The starting design is a 117-residue nanobody directed at a gamma-glutamylcyclotransferase AIG2-like domain-containing protein from Synechocystis. Every structure and outcome here is a computed prediction, with no laboratory measurement behind it.

Target sequence: MTVKVFVYGTLMPGECNHQAYCPSQIEPPARGYVLGQIYHLQHFGYPAMAIGQDRVWGYCLTFPPNFFLDQLDSLEDYQAERDPEENVYERCWATVFDPQGGEMAGAWLYRMDPRKIERYGGIYLPTGCWSGCQEFPH

Starting design: EVQLVESGGGLVQPGRSLTLSCAASGSTSSFRYMGWYRQAPGKQRELVAAILAQRTGYADSVKGRFTISRDNAKNSIYLQMNSLRPEDTALYYCARGKGFDGEDAYWGQGTQVTVSS

Backbone model:
Amino acid sequence: MTVKVFVYGTLMPGECNHQAYCPSQIEPPARGYVLGQIYHLQHFGYPAMAIGQDRVWGYCLTFPPNFFLDQLDSLEDYQAERDPEENVYERCWATVFDPQGGEMAGAWLYRMDPRKIERYGGIYLPTGCWSGCQEFPH
Amino acid sequence: EVQLVESGGGLVQPGRSLTLSCAASGSTSSFRYMGWYRQAPGKQRELVAAILAQRTGYADSVKGRFTISRDNAKNSIYLQMNSLRPEDTALYYCARGKGFDGEDAYWGQGTQVTVSS
């Protein structure tokens, strides 16, 4: 079974963590969205997505069946058996939609608890789009 | 329980460098957040640099000049400050905890950095 990961931040193609953490892709990144609410963590310069109903835009990445999520989990400070309050992000499964709103795939992604987002200075992004090069409001 | 002690501040000329250290005593194994803040007279405390999990963050005003690092064996974090400017003058605090704000964080007493010709 292939491994699919939806990315909406620094792991997207052209962003700073893509090449180091997303090697060995077997399909081109597929543009799409998931349902959520995305924020910019102004103090850290990277995004976090909470549960919600906005279209959060990004890419579905596809890896071979032998791809291990351990490096992504380590980057996002997620451990499955650790108390969720101690994790920075939680790894979740979600439906990815194509740009026309059709269901495209299920994929892993990393969400953050809204209380942590507030604690980390999150600025809401109503466009649903994050980029490492954009200017963010105060 | 947890005590944080900053050191390394002082009076320096513009363009020079300083390294701040923050040593922790007590158990910090559950704390994922580590950061440096500063407060200039008459201003609010602001984040300078932080480590959250394996990622670092910097205020725009110090990006490219300051570097945060940690030494887990010494239970310490550091702030390397290069190309110092007069506007970097402030009382610098370290903080450690589960989050960014003060509810889950311990703070040191601060170390003064003064950049003046």

Residues are numbered sequentially along each chain, not by an antibody scheme. The binder sits mainly on its CDR2: Ala50 and Leu52 cover target Phe44, Ala53 meets target Asp77, Gln54 hydrogen-bonds to target Ser74, and Arg55 forms a salt bridge with target Glu76. In CDR1, Arg32 pairs with target Asp77, close to the like charge of target Arg82. Framework Leu47 rests against target His43, and CDR3's Phe100 against target Arg119 and Tyr120. Each trial edits the working design, meaning the best so far, and only improvements are kept.

Introduced into the binder, Leu52→Pro gives a lower predicted affinity. Leucine nestles among target Phe44, Val88 and Tyr120, whereas the proline variant cannot be placed reliably. Proline probably covers this hydrophobic patch less well and may distort CDR2.

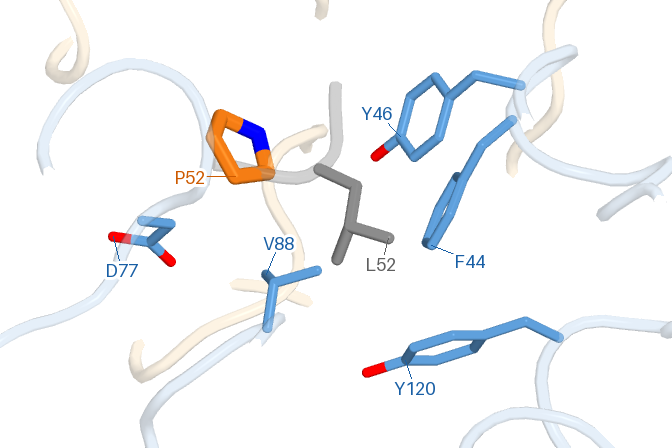
Leu52→Pro near target Phe44, Val88 and Tyr120, with the old side chain gray, the new one orange and target residues blue. Dashes in these pictures mark polar contacts in a single prediction; the description keeps to bonds found in a majority of the models.

Checked in silico, Gly57→Trp looks like a downgrade. This CDR2 glycine grazes target His43 and Phe44, and with tryptophan the binder's position becomes uncertain. There may be too little room for such a large ring.

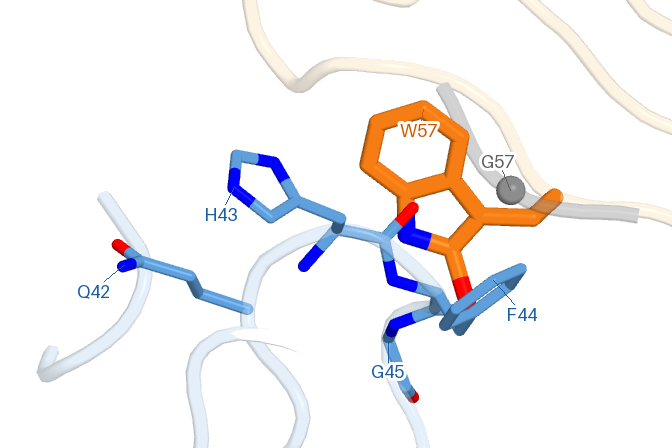
Gly57→Trp beside target His43 and Phe44.

The Thr56→Val + Gly99→Tyr + Phe100→Pro variant's affinity is estimated to be higher, and it becomes the working design. In CDR3, where glycine had no lasting contact, Tyr99 hydrogen-bonds to target Glu85 and lies against Lys116, Arg119 and Tyr120. Pro100 retains phenylalanine's contacts with target Arg119 and Tyr120, while position 56 still only brushes target Phe44. The edits arrive together, so none can take the credit alone.

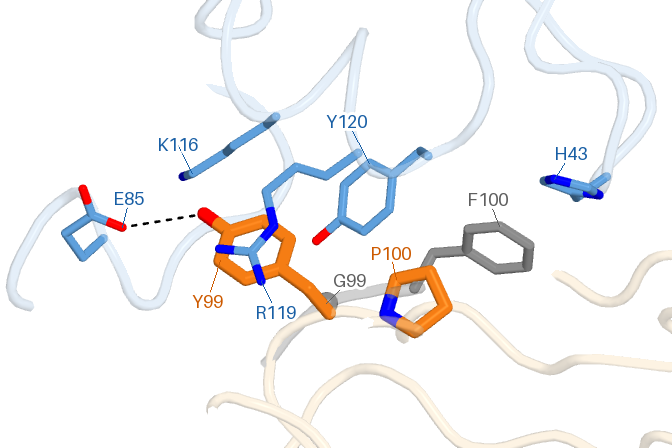
Gly99→Tyr and Phe100→Pro with target Glu85, Lys116, Arg119 and Tyr120.

Once Arg55→Asn is made, the binder is expected to grip more loosely than the working design. Arginine pairs with target Glu76, hydrogen-bonds to Thr10 and lies along Tyr46 and Leu75. Asparagine keeps only the Tyr46 contact, suggesting that this site rewards both length and positive charge.

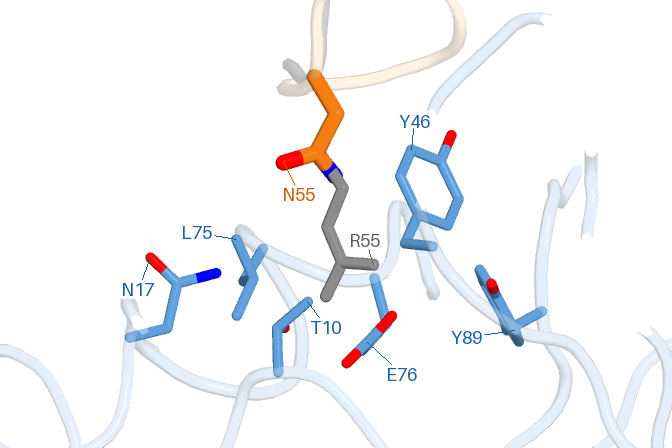
Arg55→Asn among target Thr10, Tyr46, Leu75 and Glu76.

Introducing Tyr99→Trp compromises the modelled affinity. Tryptophan still meets target Lys116 and Tyr120 but gives up the Glu85 hydrogen bond and the Arg119 contact. Binder Pro100, Asp101 and Asp104 also lose their interactions with target Arg119, so the larger ring may unsettle the surrounding loop.

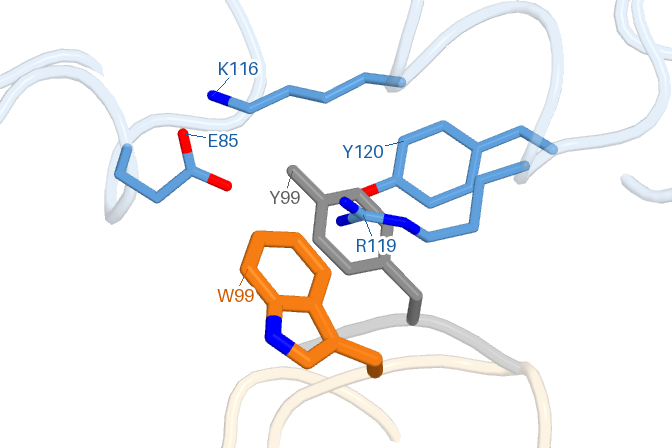
Tyr99→Trp near target Glu85, Lys116, Arg119 and Tyr120.

In silico, Arg32→Lys + Ile51→Leu + Asp104→Ser looks like a wash and is not kept. Lysine preserves the salt bridge to target Asp77, touches Val88 and hydrogen-bonds to the Glu86 backbone. Position 51 stays at the fringe of target Phe44, and serine forfeits aspartate's salt bridge to target Arg119. Gains and losses may cancel.

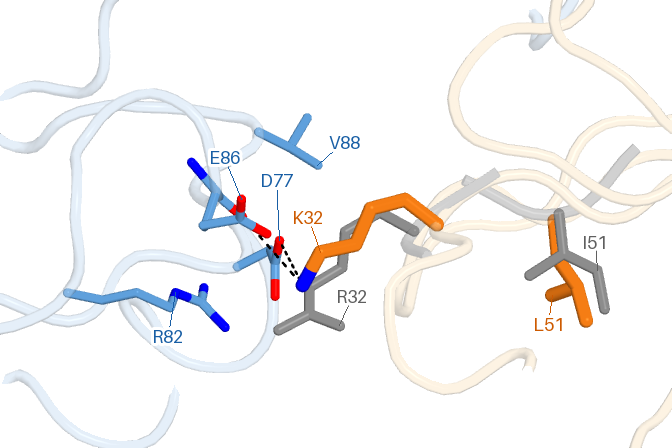
Arg32→Lys and Ile51→Leu with target Asp77, Arg82, Glu86 and Val88.

The Gly57→Asn variant's estimated affinity is close to that of the working design, which stays unchanged. Where glycine skims target Phe44, asparagine settles against it and hydrogen-bonds to the His43 backbone. Elsewhere, binder Lys98 gains a salt bridge to target Glu85 and Pro100 loses target Arg119. A modest side chain apparently fits here, but new contacts need not bring a net gain.

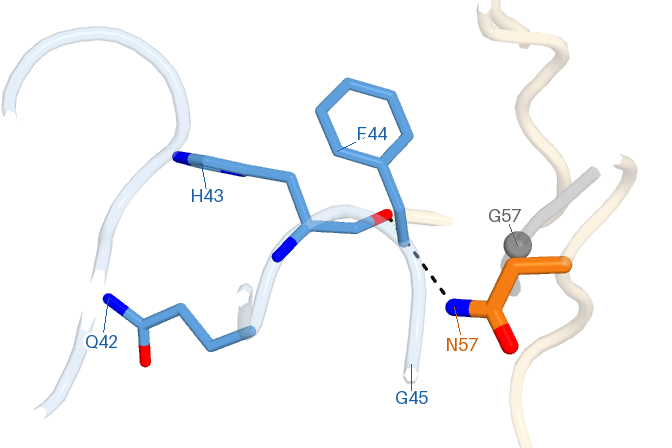
Gly57→Asn beside target His43 and Phe44.

With Tyr33→Phe, the binder is predicted to grip more tightly, and the edit is carried forward. Either CDR1 ring rests on target Phe44, and binder Asp104 loses its salt bridge to target Arg119, so the contacts do not explain the gain. One possibility is that removing the hydroxyl spares the cost of burying a polar group.

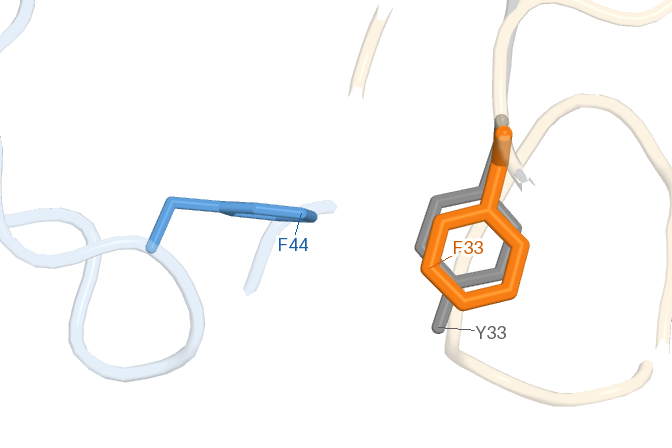
Tyr33→Phe next to target Phe44.

Introduced together, Gln54→Leu + Tyr99→Phe + Pro100→Thr reduce the predicted affinity. Leucine makes fuller contact with target Ser74 and Leu75 than glutamine does. However, position 99 trades target Lys116, Arg119 and Tyr120 for Glu86, and position 100 leaves target His43, Phe44 and Tyr120, scarcely reaching Arg119. The CDR3 changes may outweigh any benefit from leucine.

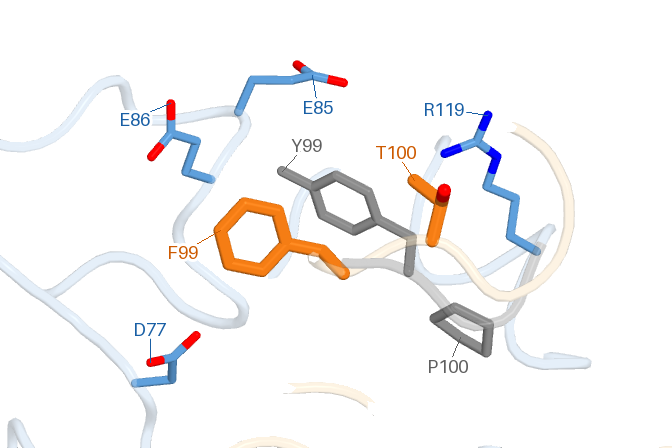
Tyr99→Phe and Pro100→Thr near target Glu86 and Arg119, with the old binder laid onto the new pose.

Checked alone in silico, Pro100→Thr looks like a step down. Proline touches target His43, Phe44, Arg119 and Tyr120, while threonine sits by Glu85, Arg115 and Lys116, hydrogen-bonding to Glu85 and Arg119. Binder Phe33 and Leu47 lose target Phe44 and His43, respectively. Proline's rigid ring may help hold the whole binder in position.

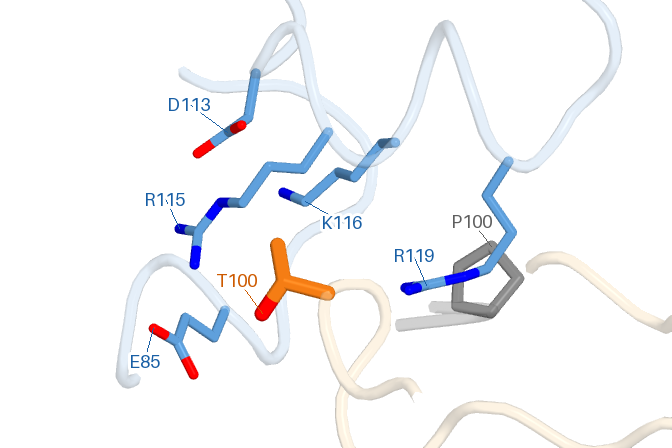
Pro100→Thr near target Glu85, Arg115, Lys116 and Arg119, with the old binder laid onto the new pose.

The Gln54→Gly variant's affinity is estimated to be lower than the working design's. Glutamine touches target Ser74 and Leu75 only lightly, and glycine makes no consistent contact. So small a loss hardly explains the result, though glycine may also make CDR2 too flexible.

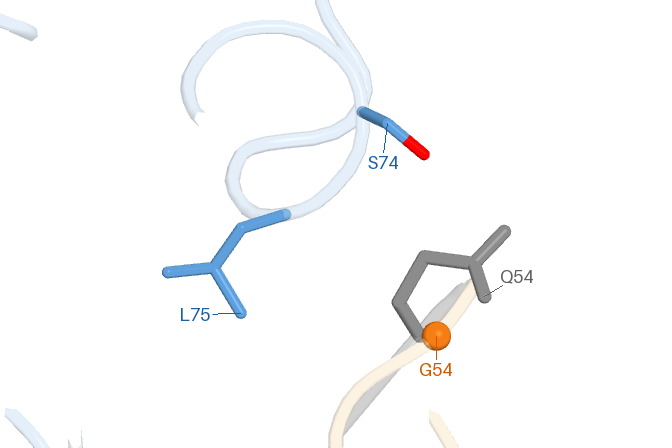
Gln54→Gly beside target Ser74 and Leu75.

Once Leu52→Phe + Tyr99→Met + Pro100→Lys is made, the binder is expected to hold on far more loosely. Phenylalanine keeps leucine's partners, but positions 99 and 100 leave target Tyr120 and its neighbours to lean on Glu86. Binder Phe33 and Ala50 both lose target Phe44. The shifted pose is a plausible cause, though no single edit can be blamed.

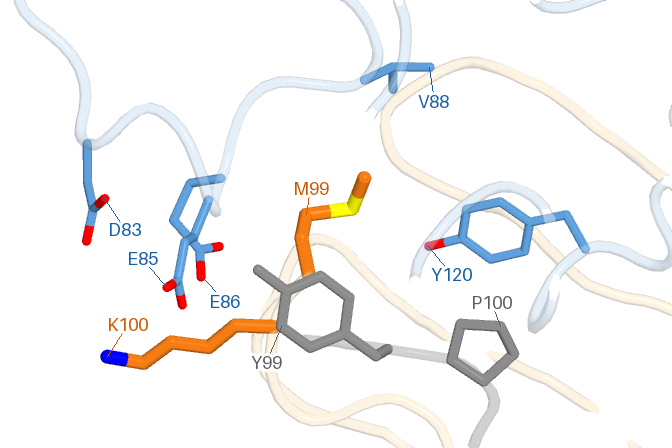
Tyr99→Met and Pro100→Lys near target Glu85, Glu86 and Tyr120, with the old binder laid onto the new pose.

Introduced into the binder, Arg32→Lys + Gly57→Asn + Asp104→Tyr improves the predicted affinity, and all three edits are kept. Lys32 maintains the salt bridge to target Asp77 and adds a hydrogen bond to the Glu86 backbone. Asn57 again engages target His43 and Phe44, and Tyr104 grazes target Arg119, where aspartate had no stable contact. Framework Tyr37 also gains a hydrogen bond to target His43, although binder Asp101 loses its bridge to target Arg119. The first two edits appeared in neutral trials, so the gain could come from Tyr104, the combination or the Phe33 background.

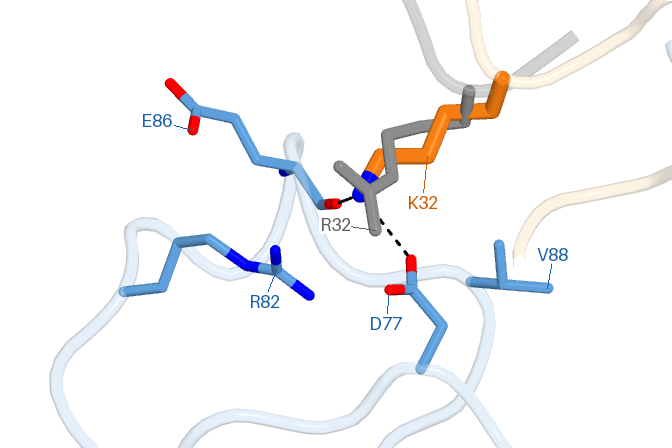
Arg32→Lys among target Asp77, Arg82, Glu86 and Val88.

Checked in silico on this working design, Pro100→Thr looks like a large downgrade. Proline lies against target His43, Phe44 and Tyr120, and the threonine variant finds no dependable placement. This reinforces the inference that proline helps set the pose.

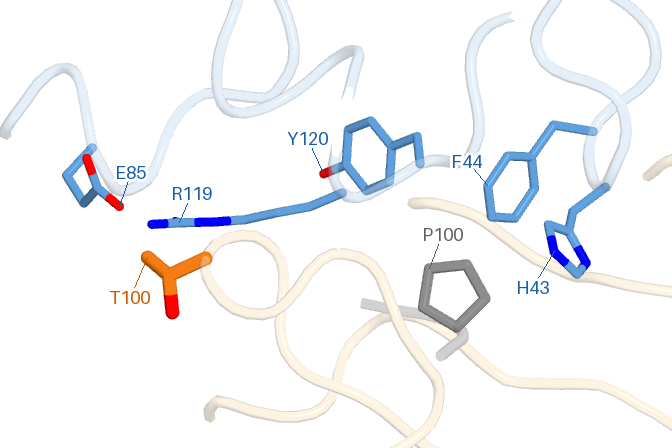
Pro100→Thr near target His43, Phe44 and Tyr120, with the variant laid onto the earlier design's pose.

The Gln54→Thr variant's affinity is estimated to be about the same, so glutamine stays. Threonine replaces light contact with target Ser74 and Leu75 with a hydrogen bond to the Leu75 backbone, while binder Lys32 fits less closely against target Asp77. This position seems to tolerate a shorter polar side chain better than having none.

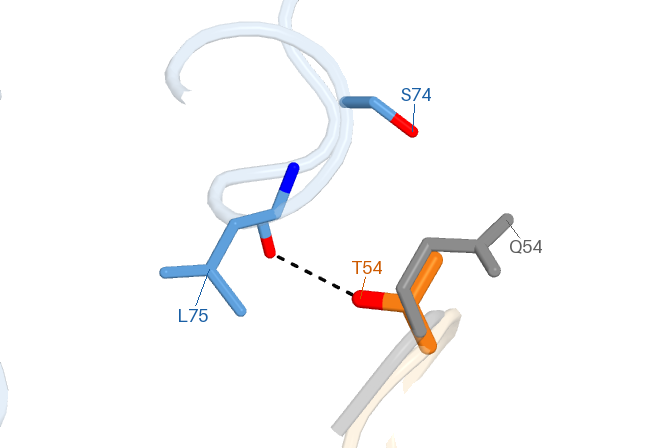
Gln54→Thr beside target Ser74 and Leu75.

Once Tyr99→Gly is made, the binder is predicted to grip more tightly, and this return to the starting residue is kept. Tyrosine lies against target Lys116, Arg119 and Tyr120 and hydrogen-bonds to Arg119, whereas glycine only skims the last two. Binder Arg55 regains its hydrogen bond to target Thr10, but Lys98 loses a salt bridge to target Glu85. The contacts do not account for the gain. Glycine may let the loop relax beside Pro100, and tyrosine's many contacts evidently do not make it necessary.

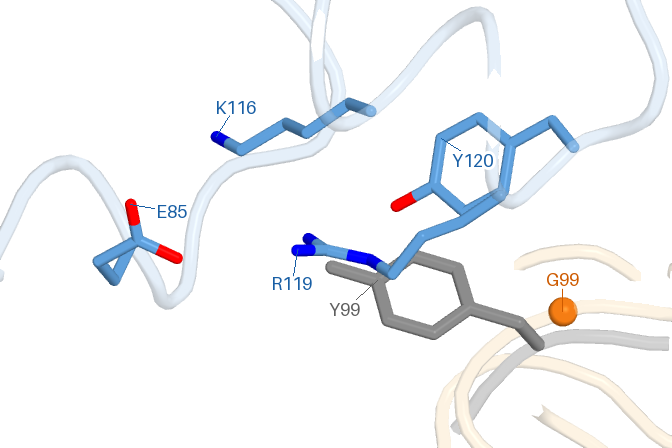
Tyr99→Gly near target Lys116, Arg119 and Tyr120.

This working design is the best overall, predicted to be far better than the start and to form a confidently modelled interface. It carries Arg32→Lys + Tyr33→Phe + Thr56→Val + Gly57→Asn + Phe100→Pro + Asp104→Tyr.

Final design: EVQLVESGGGLVQPGRSLTLSCAASGSTSSFKFMGWYRQAPGKQRELVAAILAQRVNYADSVKGRFTISRDNAKNSIYLQMNSLRPEDTALYYCARGKGPDGEYAYWGQGTQVTVSS

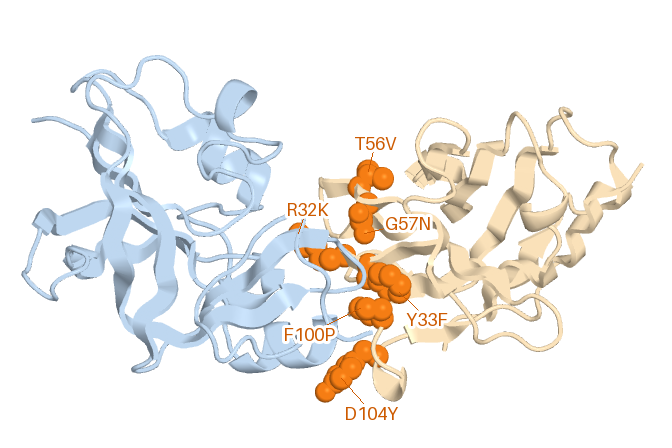
The final complex, with the target pale blue, the binder pale orange and side chains that differ from the start as orange spheres.

The predictions favor a binder that surrounds target His43, Phe44 and Tyr120 with mostly nonpolar side chains. Leu52, Pro100 and Phe33 have support from single edits, and Leu47, Ala50 and hydrogen bonds from Tyr37 and Asn57 complete the patch. Beside it, they favor long, positive side chains facing the target's acids: Arg55 for Glu76, and lysine or arginine at 32 for Asp77. Glutamine or threonine suits position 54, and glycine is preferred to tyrosine at 99 in the final setting. Val56 and Tyr104 are compatible, but their individual worth is unknown.

The predictions argue against proline at 52, glycine at 54, the short, neutral asparagine at 55, tryptophan at 57 or 99, and threonine at 100. They also disfavor changes that draw CDR3 toward target Glu85 and Glu86 at the expense of its hold on His43, Phe44 and Tyr120.